# Mutating a minibinder against a bacterial OmpA family protein

The starting design is a helical, 90-residue minibinder that sits against a loop-rich surface of a bacterial OmpA family protein.

Target sequence: MRDSDGDKILDPDDKCVDKPENRNGFEDTDGCPDELPAAVTRFTGVIKGIYFDLGKATIKPTSKKTMDGTVKVLKDFPDLRVEIVGHTDNTGSREVNVDLSRRRAESVRDYLVGAGISPERLQTRGAGPDEPIADNTTSKGRAINRRIEYKLLTE

Starting binder: GPREKLLEKLKKLFKKLTGEIDEEMIKKIEKIAENAKKADDPEDIISSAQNGKEANELFDLVYKKNKGITSSKLEKKLKEIFKEYIKEKQ

Predicted starting complex, target first:
């Protein structure tokens, strides 16, 4: 009875047409053989809700909900491999920023490993200020640039 | 002016939190205050300060000398000072 429906996330109203779910149990938007489930799509990119102690790579306890959500997605989809990228705004010293963003990405990885995710599924990188997505000349843009991203690894 | 008030409040805060204030600490505090000139948001001042070596050394000293303080509590105290500064400089 199985047919790949081929639906794509690009169709805003159609994530999967097959309402009887596959065996997954995750089934509200999951189970499209040719597309990433919505949970995976929302998991990737800029991650909101990971907070660090000032000047440190220590993850604040208020991040627990987001971190547990990451763990759940990685456990529910065991084939996912992820690059965790830390980013800063362009203020201060590039050297400090690359080091801080790298250490923060590593702290995120360490949390996930401690929760049972295989380290082989995780890579880390500190991009420092080198990959802005907003205008660093404004306070709002700098706040957007200070972020963690999850990027899916296809290999 | 607003800058001098900012410096005085920061010096008082760090002296209270670390139990000391010396010339090296004062120079680091001055760097934080200089970076605050271009900001229009207290959160941005705090978050950008951690990109500087001097500010991070001050934060590390606070955490070392004041084991009861959390990052959130330090951030709150700094935010209050920077809110007043931003309000006064406009």
């Amino acid at each position: 009875m199985r047919d790949s429906d081929g639906d794509k996330i690009l169709d805003p109203d159609d994530k999967c047409v097959d309402k009887p779910e596959n065996r997954n149990g995750f089934e509200d938007t999951d189970g499209c053989p040719d597309e990433l489930p919505a949970a995976v799509t929302r998991f990737t990119g800029v991650i909101k809700g990971i907070y660090f102690d000032l000047g440190k790579a220590t993850i604040k306890p208020t991040s627990k909900k987001t971190m547990d959500g990451t763990v759940k997605v990685l456990k529910d989809f065991p084939d996912l491999r992820v690059e965790i990228v830390g980013h800063t705004d362009n203020t201060g010293s590039r050297e400090v920023n690359v080091d801080l963003s790298r250490r923060r990405a590593e702290s995120v990885r360490d949390y996930l490993v401690g929760a049972g995710i295989s380290p082989e599924r995780l890579q880390t990188r500190g991009a420092g200020p080198d990959e802005p997505i907003a205008d660093n000349t404004t306070s709002k843009g700098r706040a957007i640039n200070r972020r963690i991203e999850y990027k899916l690894l296809t290999e | 002016g607003p800058r001098e008030k900012l410096l005085e409040k920061l010096k008082k805060l760090f002296k209270k939190l670390t139990g000391e204030i010396d010339e090296e600490m004062i120079k680091k505090i001055e760097k934080i205050a200089e970076n605050a000139k271009k900001a229009d948001d207290p959160e941005d001042i705090i978050s950008s300060a951690q990109n500087g070596k001097e500010a991070n050394e001050l934060f590390d000293l606070v955490y070392k000398k004041n084991k009861g303080i959390t990052s959130s509590k330090l951030e709150k105290k700094l935010k209050e000072i920077f809110k007043e500064y931003i309000k006064e400089k406009q």

The binder's third helix supplies much of the interface. Its Asp44 forms salt bridges with target Arg142 and Arg146, its Gln50 reaches target Arg104, and its Asn51 hydrogen-bonds to target Asp89 and Thr91. Binder Ile46, Phe59, Leu74 and Glu75 gather around target Leu54. All structures and binding outcomes here come from computation, not experiment.

## 1. Glutamate 43 to glutamine, glutamate 75 to arginine

Binder Glu43 has no consistent target partner, while Glu75 lies against target Leu54 and pairs with target Lys60. This candidate is a far poorer predicted binder than the starting design, which remains the baseline. No reliable bound arrangement emerges. A positive charge facing Lys60 is a plausible cause, although the two mutations are not separated.

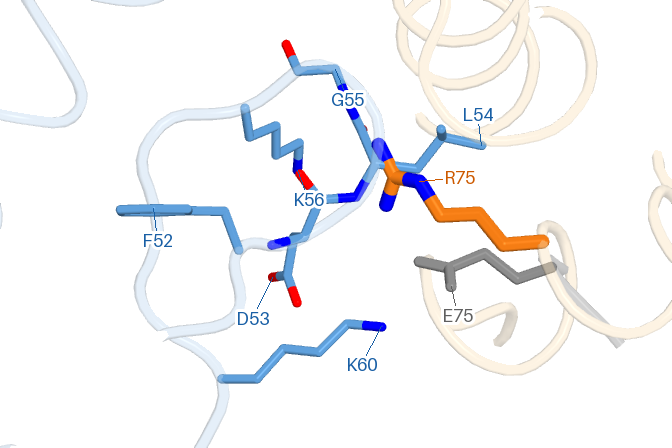
Glutamate 75 to arginine is overlaid on the baseline pose near target Leu54 and Lys60, with the old side chain gray, the new one orange and target residues blue. Here and below, any dashes link polar atoms that lie close in one sampled model; only those that persist from model to model count as bonds in the text.

## 2. Aspartate 44 to glutamine, lysine 53 to isoleucine

Binder Asp44 bridges the two target arginines and hydrogen-bonds to target Ser139, whereas binder Lys53 only grazes target Val96. Together, the mutations are predicted to destabilize the complex severely and are dropped. The binder cannot be placed with confidence, possibly because neutral glutamine cannot replace the salt bridges.

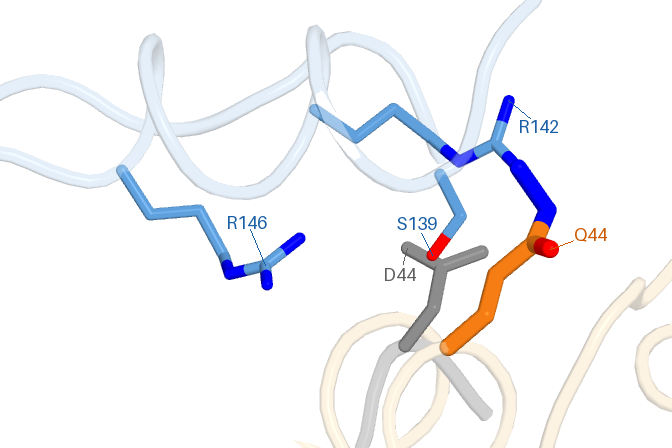
Aspartate 44 to glutamine is shown with target Ser139, Arg142 and Arg146.

## 3. Asparagine 51 to glutamine

Binder Asn51 hydrogen-bonds to target Asp89, Thr91 and, backbone to backbone, Ser93. Predicted binding is essentially unchanged, so asparagine stays. Glutamine keeps these bonds and trades packing against target Thr91 for Thr88, suggesting that the site accommodates either amide.

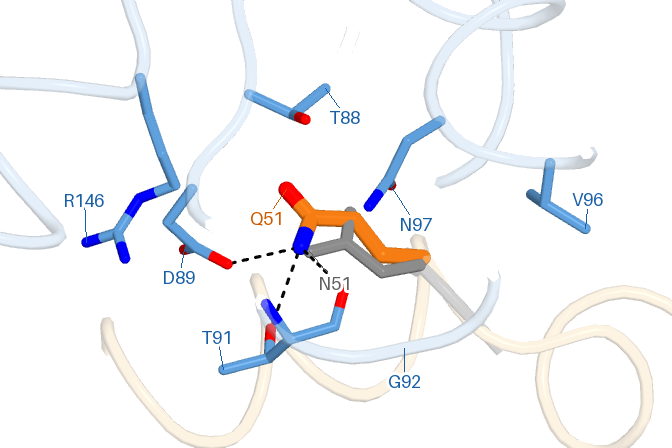
Asparagine 51 to glutamine appears among target Thr88, Asp89, Thr91 and Asn97.

## 4. Serine 48 to methionine, tyrosine 63 to arginine

Binder Ser48 rests on target Thr91. Binder Tyr63 lies along target Lys56 and hydrogen-bonds to the backbone of target Leu54. The candidate is expected to be a stronger binder, and both mutations enter the baseline.

Met48 touches target Arg142 as well as Thr91, while Arg63 preserves the tyrosine's contacts despite the nearby positive charge of Lys56. Elsewhere, the backbone of binder Lys38 gains a hydrogen bond to Arg142, and binder Ser71 loses its bond to the Leu54 backbone. Methionine's longer reach may explain the gain, but either mutation could contribute.

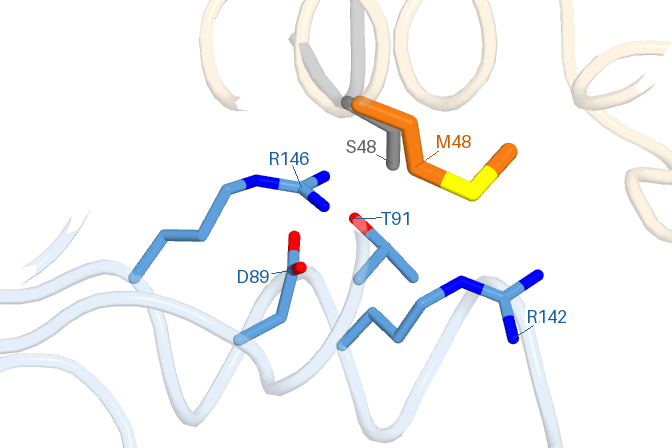
Serine 48 to methionine is drawn beside target Asp89, Thr91, Arg142 and Arg146.

## 5. Aspartate 44 to proline

In the new baseline, binder Asp44 still holds target Ser139 and both arginines. Proline makes a much poorer predicted binder, with no dependable pose, and is not kept. It removes the charge and may also distort the third helix, so both effects could be involved.

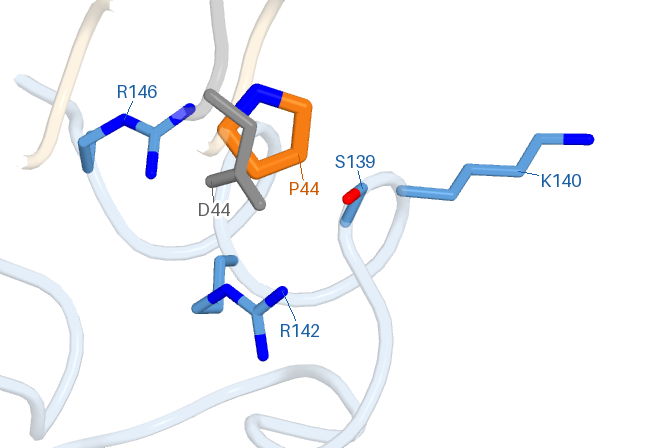
Aspartate 44 to proline is superimposed on the baseline pose near target Ser139, Arg142 and Arg146.

## 6. Aspartate 44 to proline, phenylalanine 59 to methionine

This candidate replaces both the salt-bridging Asp44 and binder Phe59, whose ring meets target Leu54. It is expected to be a far weaker binder, and the baseline stands. Again there is no convincing placement. Proline alone does as much, so little can be learned about the methionine.

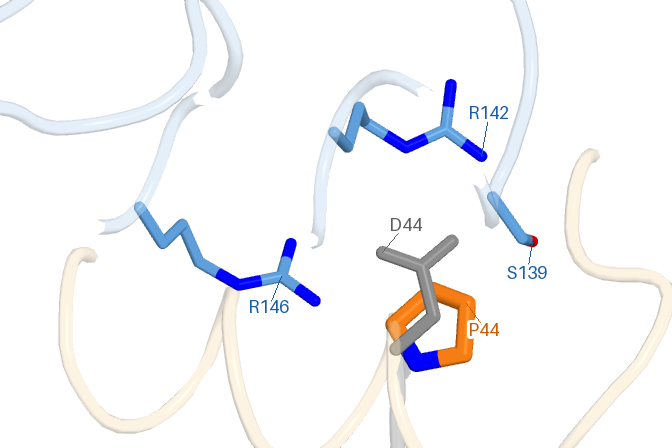
Aspartate 44 to proline is laid onto the baseline pose beside target Ser139, Arg142 and Arg146.

## 7. Alanine 39 to glutamine

Ala39, in a binder loop, brushes target Ser139 and Arg142. The mutation is predicted to destabilize the complex greatly and is discarded.

Gln39 only skims Arg142. Binder Lys38 loses its hydrogen bond to that arginine, and binder Asp40 loses its bonds to Ser139. New contacts join binder Ser47 to target Asp89 and binder Leu74 to target Leu54. The larger side chain may be shifting how the loop sits.

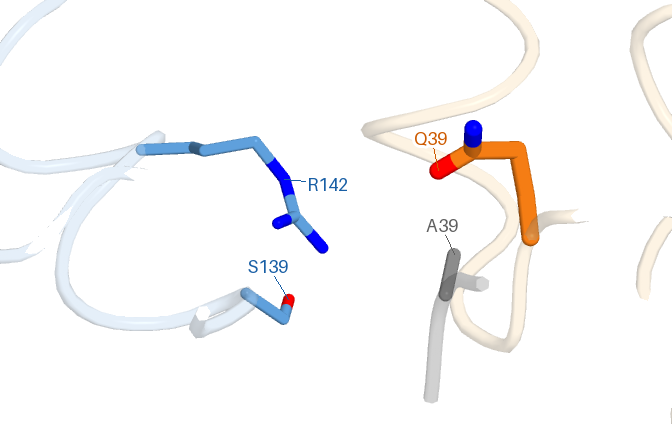
Alanine 39 to glutamine is shown next to target Ser139 and Arg142.

## 8. Serine 47 to glutamine

On the binder's third helix, Ser47 sits against target Arg146. Glutamine gives a better predicted binder and joins Met48 and Arg63 in the baseline. Gln47 touches the same arginine, and binder Ser71 recovers its hydrogen bond to the backbone of target Leu54. A longer polar side chain may fit Arg146 better, although its contacts alone do not establish why.

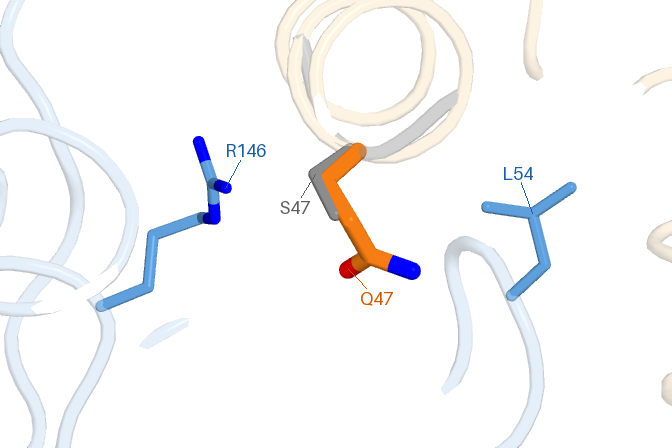
Serine 47 to glutamine appears with target Leu54 and Arg146.

## 9. Glutamate 75 to glutamine, leucine 78 to arginine

In the binder's fifth helix, Glu75 pairs with target Lys60 and contacts target Leu54, which binder Leu78 only just reaches. A much weaker binder is expected, so neither mutation is retained. The model finds no trustworthy pose. Removing an acid while adding a base probably suits the Lys60 region badly, though each mutation's share is unknown.

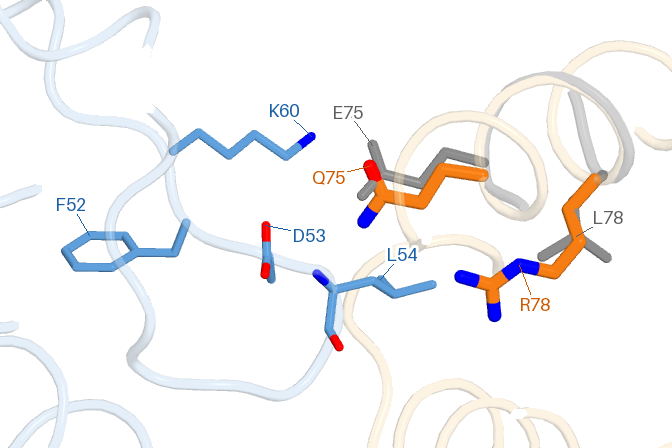
Glutamate 75 to glutamine and leucine 78 to arginine are overlaid on the baseline pose near target Leu54 and Lys60.

## 10. Lysine 53 to arginine

Lys53, on the binder's fourth helix, makes glancing contact with target Val96. The candidate is a comparable predicted binder, and lysine remains. Arginine is just as peripheral, which probably explains why exchanging the two bases matters so little.

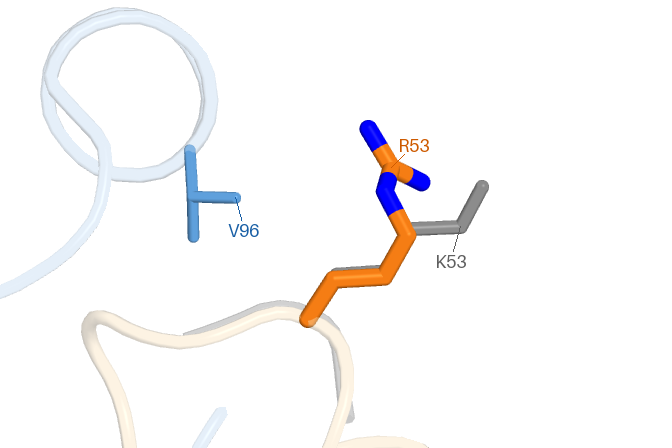
Lysine 53 to arginine is drawn beside target Val96.

## 11. Asparagine 56 to tyrosine

Binder Asn56 lightly touches target Gly55 and Val96. Tyrosine is predicted to destabilize the complex sharply and is left out. The ring finds no lasting partner, binder Asn51 loses its packing against target Thr91, and a salt bridge between binder Asp60 and target Lys56 disappears. The added bulk may disturb the neighbouring interface.

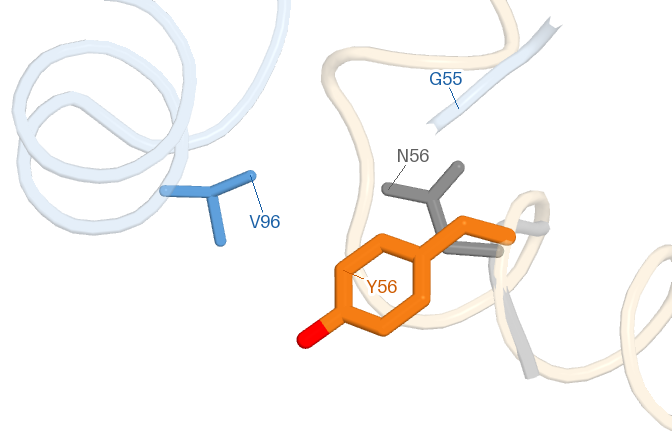
Asparagine 56 to tyrosine is shown with target Gly55 and Val96.

## 12. Methionine 48 to threonine, asparagine 51 to glutamine

Binder Met48 spans target Thr91 and Arg142, while binder Asn51 bonds to the loop around Thr91. This is a poorer predicted binder, so the baseline holds.

Gln51 retains the hydrogen bonds, but Thr48 no longer reaches Arg142. Binder Lys38 loses its bond to that arginine, and binder Asp40 and Asp44 lose bonds to target Ser139. Since Gln51 alone makes little difference in the starting design, the shorter side chain at 48 is the likelier cause.

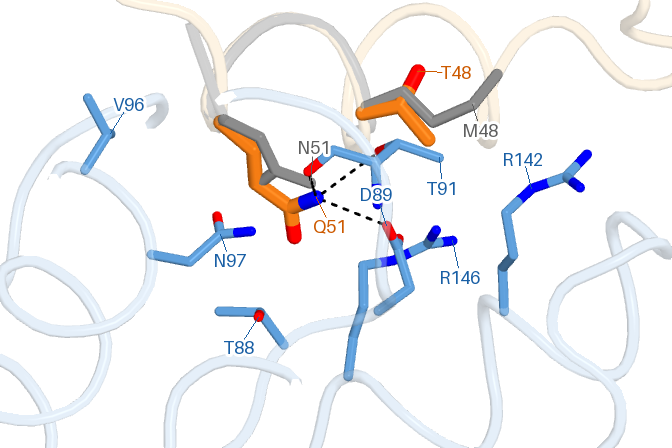
Methionine 48 to threonine and asparagine 51 to glutamine appear near target Asp89, Thr91, Asn97 and Arg142.

## 13. Lysine 38 to aspartate

Lys38, in the binder's second helix, bonds to target Arg142 through its backbone. Predicted stability hardly moves, and the mutation is not adopted. Asp38 has no persistent target contact, and binder Asp40 and Asp44 again lose bonds to target Ser139. These bonds seem dispensable, so their loss alone is unlikely to explain candidates 7 and 12.

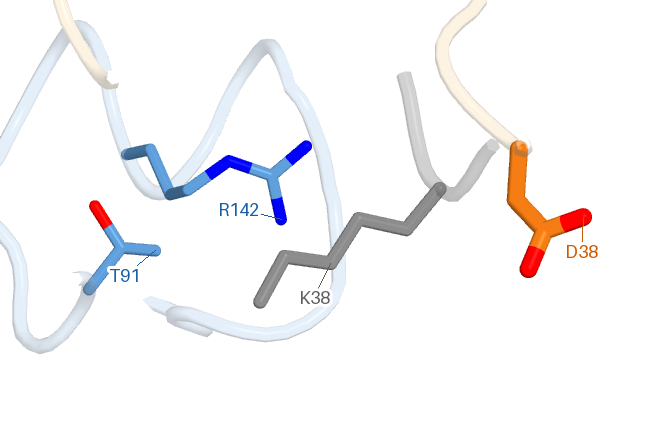
Lysine 38 to aspartate is drawn with target Thr91 and Arg142.

## 14. Aspartate 41 to tyrosine

Binder loop residue Asp41 scarcely reaches target Ser139. The candidate is expected to bind about as well as the baseline, which is kept. Tyr41 lies against Ser139 and hydrogen-bonds to its backbone, while binder Asp40 exchanges a hydrogen bond to that serine for packing. The gains and losses may cancel.

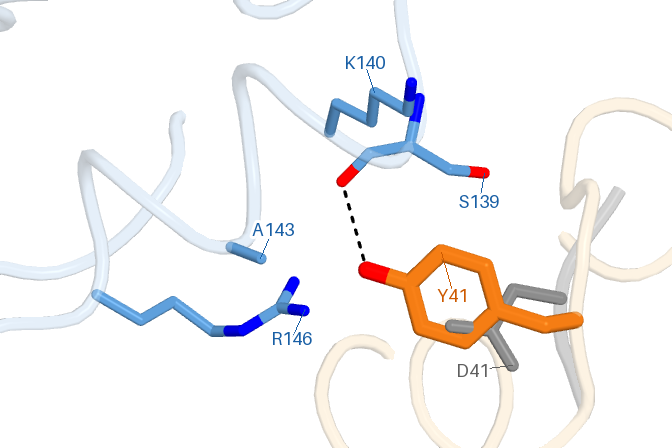
Aspartate 41 to tyrosine is shown beside target Ser139, Lys140, Ala143 and Arg146.

## 15. Aspartate 44 to glycine, phenylalanine 59 to methionine

Binder Asp44 engages the target's arginine pair, and binder Phe59 covers target Leu54. The result is a far poorer predicted binder that is not carried forward. No pose can be assigned reliably. Glycine may loosen the helix, but the missing carboxylate is common to every replacement at 44 and offers the simplest explanation. Met59's own effect remains unresolved.

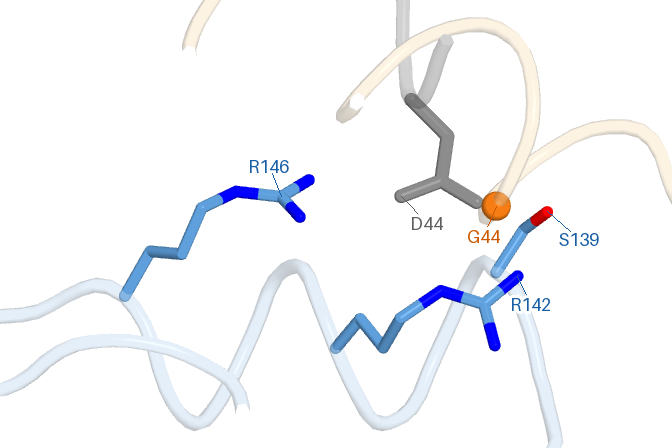
Aspartate 44 to glycine is superimposed on the baseline pose near target Ser139, Arg142 and Arg146.

## 16. Isoleucine 46 to leucine, glutamine 50 to methionine

Both binder residues touch target Leu54. Gln50 also meets target Leu100 and hydrogen-bonds to target Arg104 and the Gly55 backbone. The pair is predicted to destabilize the complex heavily, leaving the baseline in place.

Leu46 and Met50 still contact Leu54, but methionine loses glutamine's hydrogen bonds and its contact with Leu100. Binder Asn51, Asp60 and Ser71 also lose contacts. The missing amide is the likelier cause, although Leu46 is not tested alone.

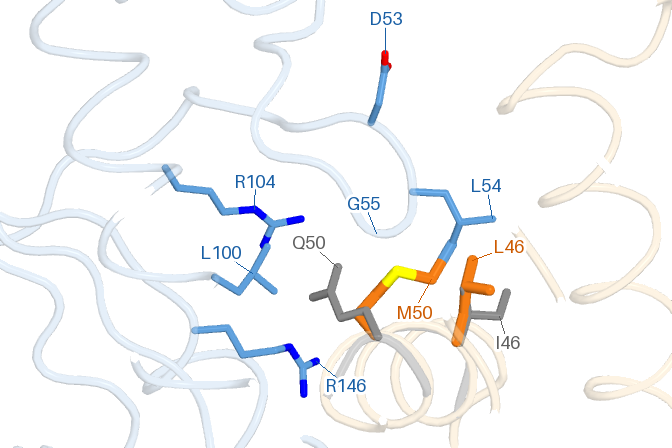
Isoleucine 46 to leucine and glutamine 50 to methionine appear among target Leu54, Gly55, Leu100 and Arg104.

## The final design and what the target wants

The best design is candidate 8, which carries serine 47 to glutamine, serine 48 to methionine and tyrosine 63 to arginine. It is a far better predicted binder than the start, with a confidently modelled interface.

Final binder: GPREKLLEKLKKLFKKLTGEIDEEMIKKIEKIAENAKKADDPEDIIQMAQNGKEANELFDLVRKKNKGITSSKLEKKLKEIFKEYIKEKQ

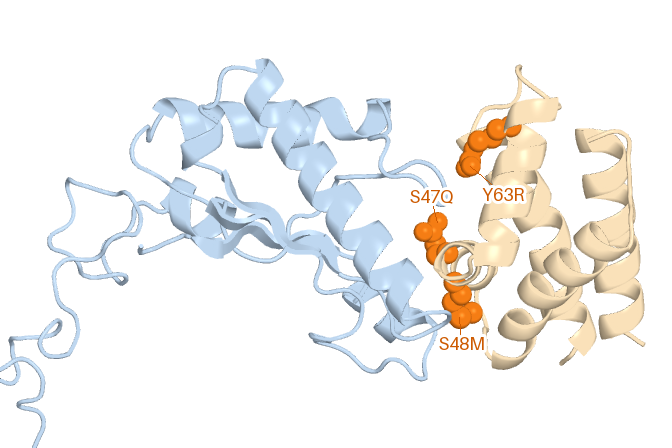
The final complex has the target in pale blue and the binder in pale orange, with side chains that differ from the start as orange spheres.

The predictions favor acidic binder residues opposite the target's basic ones: Asp44 against Arg142 and Arg146 and, on less direct evidence, Glu75 against Lys60. Along the binder's third helix, they favor glutamine at 47, probably a long side chain such as methionine at 48, and hydrogen-bonding amides at 50 and 51, where 51 accepts either length. Hydrophobic binder residues at 46 and 59 cover target Leu54, and binder Arg63 bonds to its backbone, though none of these positions is varied alone.

The mutations tried at binder positions 38 and 41, and arginine at 53, make little predicted difference. The changes to avoid are removing the carboxylate at 44, adding bulk at the lightly contacting positions 39 and 56, and probably making position 50 nonpolar or the region around 75 more positive.